# Design review: a minibinder against a DUF3788 domain-containing protein

The starting design is a helical, 64-residue minibinder set against a DUF3788 domain-containing protein from Bacillota.

Starting design: SFTPEELQALVEKNPKAVQMLVDVLEKDPGKLVGAMLFIMDEYDLTDEQAEGLLEYAKEVVANQ

Target: MGIRMLNRNSTPTEEEIFDFIGVEAKLLFEEFEQDLIKNYHMQKELRFPFGNNYGWGYKYSHKTKHLCYVFFESDEINVMLQISSKDKEKLTEVINGGLPSTKRLWENKYPCSDGGWINYKPKATEDIKEIMRLLAFKKKPVVN

The binder's third helix supplies much of the interface, resting on target residues that include Phe50, Tyr54, Met80 and Cys112. Its second and fourth helices add contacts, and its Asp41 and Asp47 form salt bridges with target Lys138 and Arg47, respectively. All structures here are computed, and every verdict on binding is a prediction drawn from them, not a measurement.

## Glutamate in place of Lys31

Binder Lys31, in the loop before the third helix, rests against target Tyr110. Predicted binding by the glutamate variant far surpasses that of the starting design, making it the running best. Glu31 keeps that contact and adds hydrogen bonds to target Tyr54 and Trp117. These likely explain the gain, since a carboxylate can accept hydrogen bonds that a charged lysine cannot.

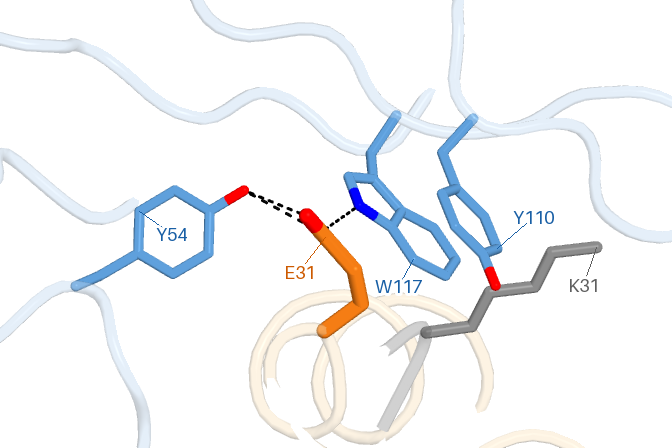
Binder Lys31 (gray) and its glutamate replacement (orange), with target Tyr54, Tyr110 and Trp117 (blue). Dashes in these pictures mark polar contacts in a single prediction; a bond that most other predictions lack is treated as absent in the text.

## Glutamate in place of Gly34

Binder Gly34, in the third helix, grazes target Met80, Gln82 and Trp117. The call for this edit is that predicted binding is sharply down. Glu34 hydrogen-bonds to target Tyr54 and presses on Met80 and Trp117, while binder Glu31 and Val33 lose interactions with that tyrosine. The added side chain probably crowds a close fit.

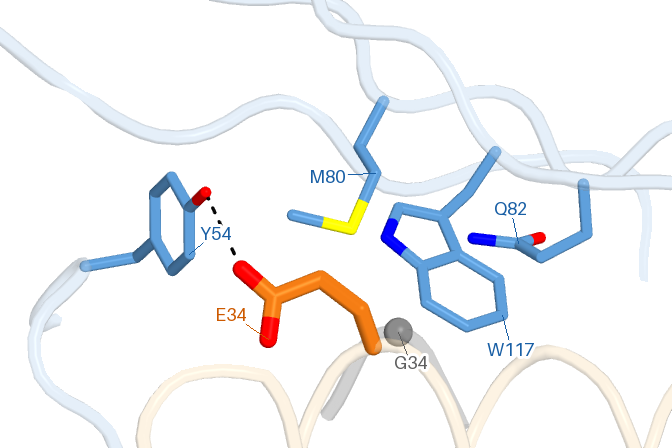
Glutamate in place of Gly34, with target Tyr54, Met80, Gln82 and Trp117.

## Tyrosine in place of Glu51

Binder Glu51, in the fourth helix, lies against target Phe50. The tyrosine variant is one to drop, as it is predicted to bind worse. Tyr51 still meets Phe50 but finds no new partner, and binder Phe38 loses target Ser84. These contacts do not clearly explain the decline.

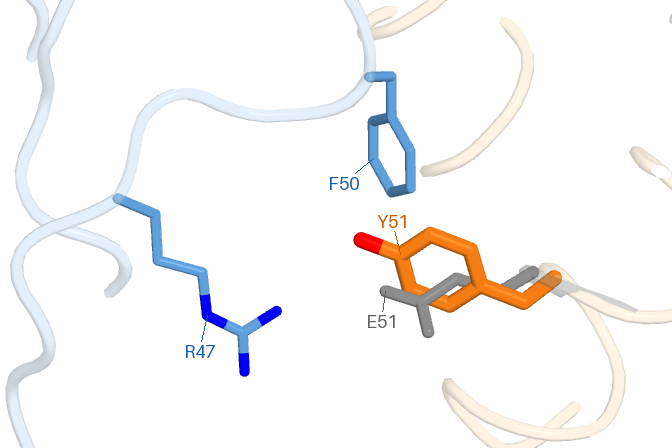
Tyrosine in place of Glu51, with target Arg47 and Phe50.

## Asparagine in place of Phe38

Binder Phe38, in the third helix, nestles among target Gln82, Ser84, Cys112, Ser113, Gly116 and Trp117. For the asparagine variant, we'd expect binding to be much weaker than the running best's. Asn38 reaches only Cys112 and Trp117, suggesting that a small polar amide cannot fill the space the ring occupies.

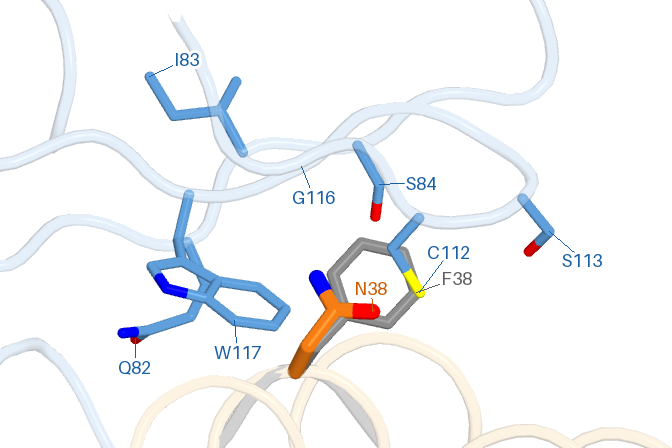
Asparagine in place of Phe38, with target Gln82, Ser84, Cys112 and Trp117.

## Glutamine in place of Glu42

Binder Glu42, in the third helix, brushes target Ser84 and Ser113. With glutamine, the modeled association seems to hold, and the running best is unchanged. Gln42 only skims Ser84, so the charge here appears to matter little.

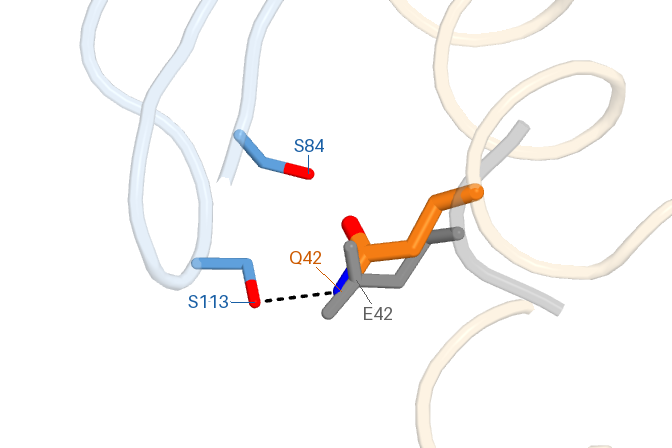
Glutamine in place of Glu42, with target Ser84 and Ser113.

## Tyrosine in place of Asp28

Asp28, in a binder loop, touches and hydrogen-bonds to target Tyr110. With tyrosine in place, predicted binding stays level, and the edit is not kept. Tyr28 retains the contact without the bond, while binder Glu31 switches a hydrogen bond from target Trp117 to Tyr110. The changes may roughly cancel.

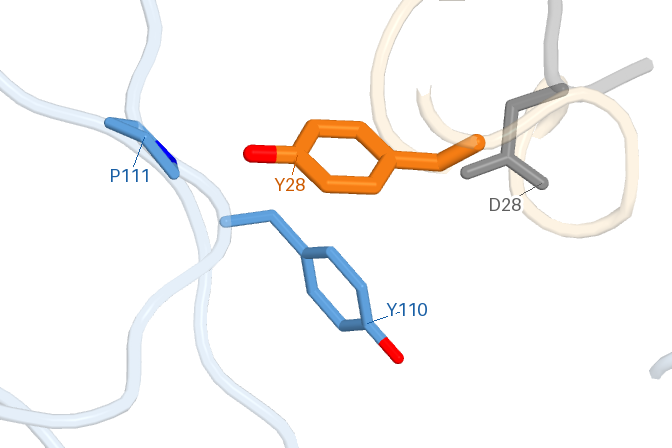
Tyrosine in place of Asp28, with target Tyr110 and Pro111.

## Aspartate in place of Glu31

Binder Glu31 bridges target Tyr54 and Trp117 while leaning on Tyr110. Predicted binding by the aspartate variant trails that of the running best. Asp31 keeps both tyrosines but loses the Trp117 bond, and binder Phe38 loses target Ser84 and Ser113. The charge is the same, so shorter reach is the likely cause.

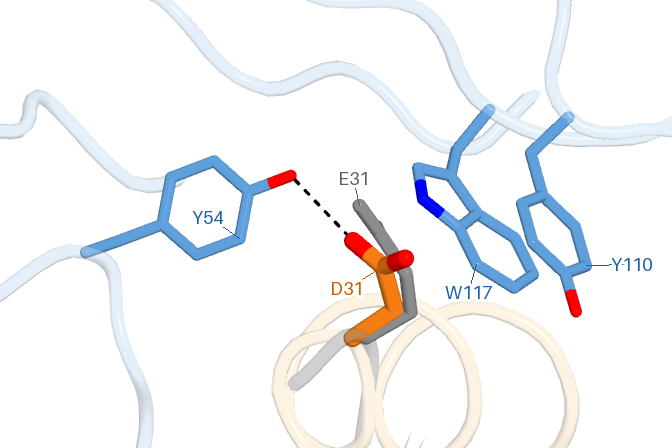
Aspartate in place of Glu31, with target Tyr54, Tyr110 and Trp117.

## Isoleucine in place of Leu32

Binder Leu32, in the third helix, makes no consistent contact with the target. The computed call for isoleucine is that binding is flat, so leucine stays. Ile32 picks up target Gly51, a contact that apparently adds little.

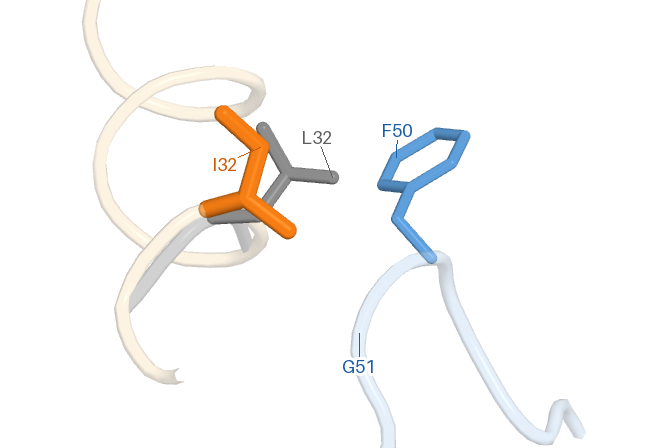
Isoleucine in place of Leu32, with target Phe50 and Gly51.

## Histidine in place of Gly34

Binder Gly34 sits just within reach of target Met80, Gln82 and Trp117. The histidine variant is dropped, with far worse binding predicted. Its placement on the target is too uncertain for contacts to be read. As with glutamate, lack of room is a plausible cause.

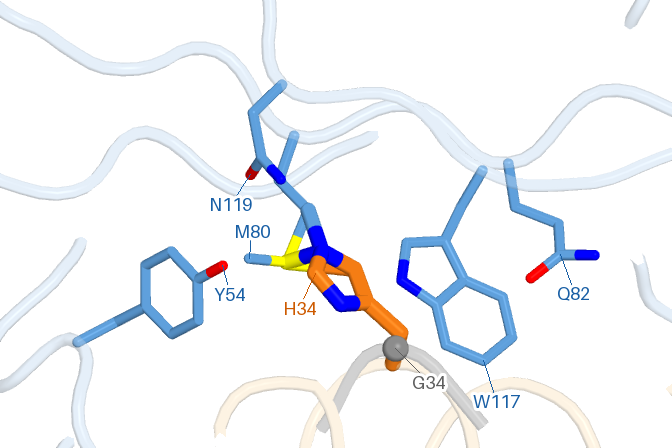
Histidine in place of Gly34, with target Tyr54, Met80, Gln82 and Trp117.

## Leucine in place of Gly30

Gly30, in a binder loop, lightly touches target Asn53 and Tyr54. For the leucine variant, we'd expect binding on par with the running best's, and glycine remains. Leu30 rests on Asn53, a polar partner that probably offers little reward for a hydrophobic side chain.

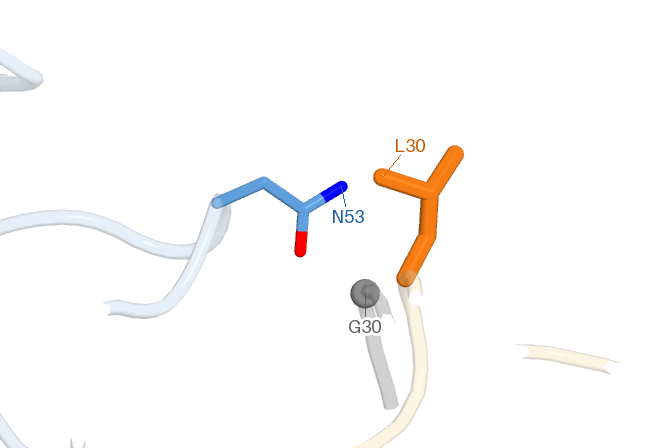
Leucine in place of Gly30, with target Asn53.

## Histidine in place of Glu42

Binder Glu42 makes only glancing contact with target Ser84 and Ser113. With histidine, the predicted association seems unchanged, and the edit is set aside. His42 gains a hydrogen bond to Ser84, which may merely replace one to water.

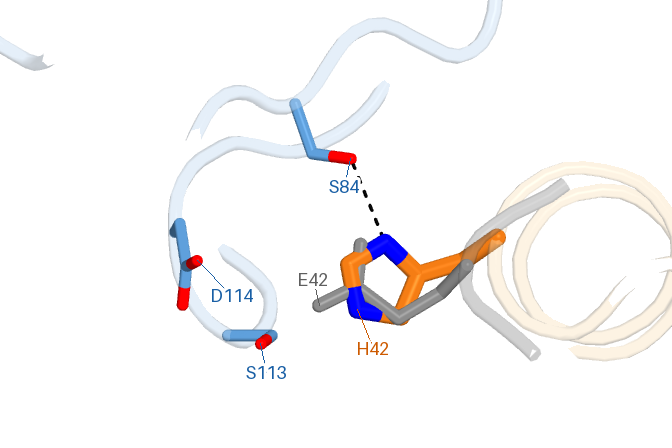
Histidine in place of Glu42, with target Ser84, Ser113 and Asp114.

## Isoleucine in place of Met20

Binder Met20, in the second helix, sits against target Cys112. With isoleucine in place, predicted binding rises, and this variant, which also carries Glu31, becomes the running best. Ile20 touches the same cysteine, so the contacts do not explain the gain. A less flexible side chain may give up less freedom on binding.

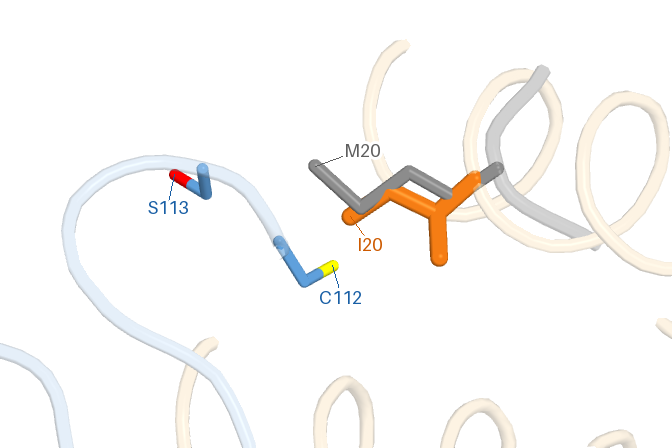
Isoleucine in place of Met20, with target Cys112 and Ser113.

## Tyrosine in place of Asp47

Binder Asp47, in the fourth helix, forms salt bridges with target Arg47 and Lys59. Modeled binding by the tyrosine variant falls short of the running best's. Tyr47 spreads over target Arg47, Pro49, Phe50, Lys59 and Tyr69, hydrogen-bonding to the last. The wider contact apparently cannot repay the lost salt bridges and binder Val33's separation from Pro49 and Phe50.

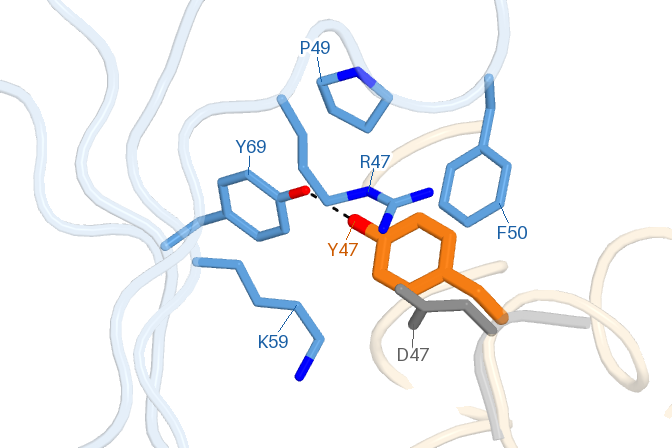
Tyrosine in place of Asp47, with target Arg47, Pro49, Phe50, Lys59 and Tyr69.

## Alanine in place of Asp28

In the running best, binder Asp28 touches target Tyr110 without a hydrogen bond. The call for alanine is no real change in predicted binding, so aspartate stays. Ala28 still reaches Tyr110, and new contacts by binder Val24 and Leu37 may offset losses at its Phe38 and Asp47.

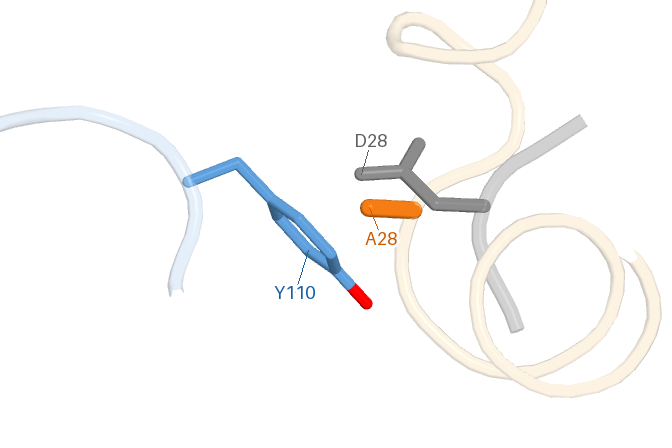
Alanine in place of Asp28, with target Tyr110.

## Glycine in place of Leu37

Binder Leu37, in the third helix, presses against target His66, Tyr69 and Gln82. The glycine variant is a keeper: predicted to bind better, it becomes the running best. Gly37 scarcely reaches His66 and Gln82, and some neighboring contacts disappear. However, binder Gly30 gains a backbone-to-backbone hydrogen bond with target Asn53, binder Asp28 bonds to target Tyr110, and binder Leu32 meets target Phe50. Removing bulk may let the binder settle more favorably, although glycine usually destabilizes helices.

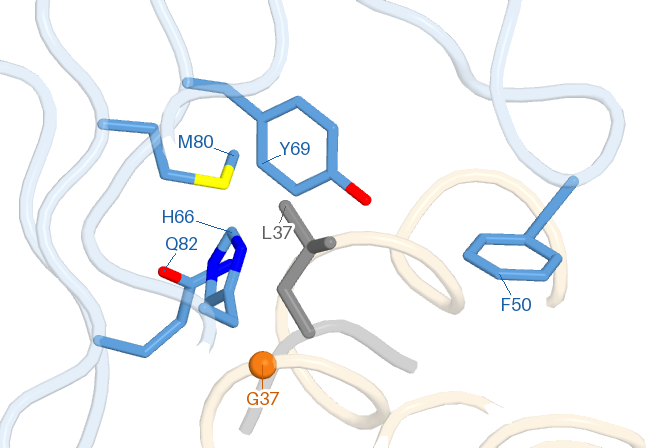
Glycine in place of Leu37, with target Phe50, His66, Tyr69 and Gln82.

## Glutamate in place of Asp28

Binder Asp28 now both touches and hydrogen-bonds to target Tyr110. For the glutamate variant, we'd expect binding much like the running best's, and the edit is not carried forward. Glu28 keeps the contact but not the bond, again suggesting that this bond is dispensable.

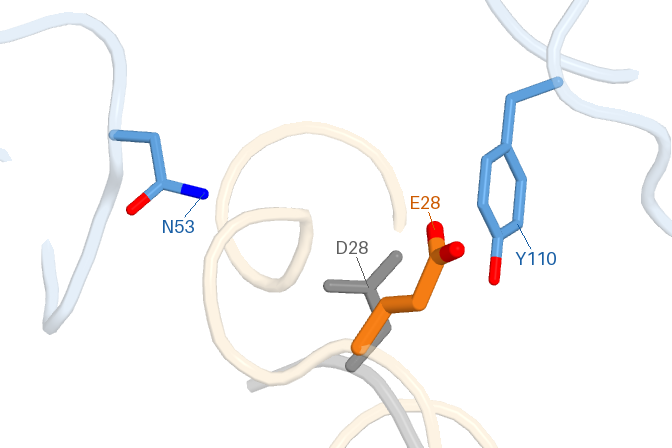
Glutamate in place of Asp28, with target Asn53 and Tyr110.

## The resulting design

The best design overall has isoleucine in place of Met20, glutamate in place of Lys31 and glycine in place of Leu37. It is predicted to bind far better than the starting design, and its interface is modeled with confidence.

Final design: SFTPEELQALVEKNPKAVQILVDVLEKDPGELVGAMGFIMDEYDLTDEQAEGLLEYAKEVVANQ

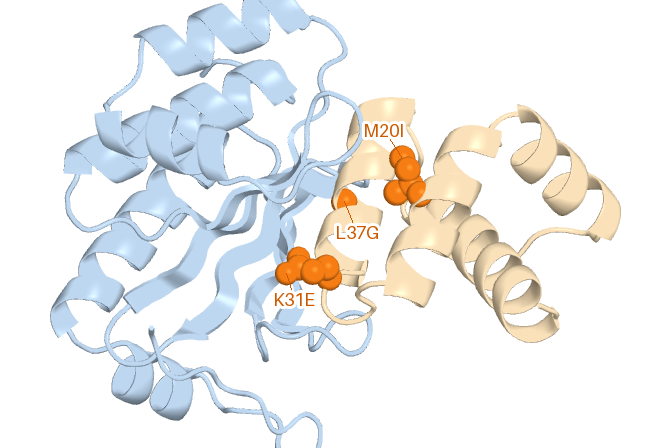
The final complex, with the target in pale blue, the binder in pale orange and the edited positions 20, 31 and 37 as orange spheres.

## What this target wants from a binder

The predictions favor a large aromatic side chain at binder position 38, against target Cys112 and Trp117, and a glutamate at 31, long enough to bond with both target Tyr54 and Trp117. They also favor an acid at binder position 47, near target Lys59, and isoleucine over methionine at 20. In the final model, binder Val33 sits in a largely aromatic patch formed by target Phe50, Tyr54, Tyr69, Phe71 and Met80, and binder Asp41 pairs with target Lys138, though no variant tests either position.

Along the binder's third helix, the predictions favor leaving room, with glycine at both 34 and 37. They argue against bulk at 34, a small polar residue at 38, lysine or a shorter acid at 31, and tyrosine at 47 or 51. Binder positions 28, 30, 32 and 42 tolerate the edits tried, with no predicted gain.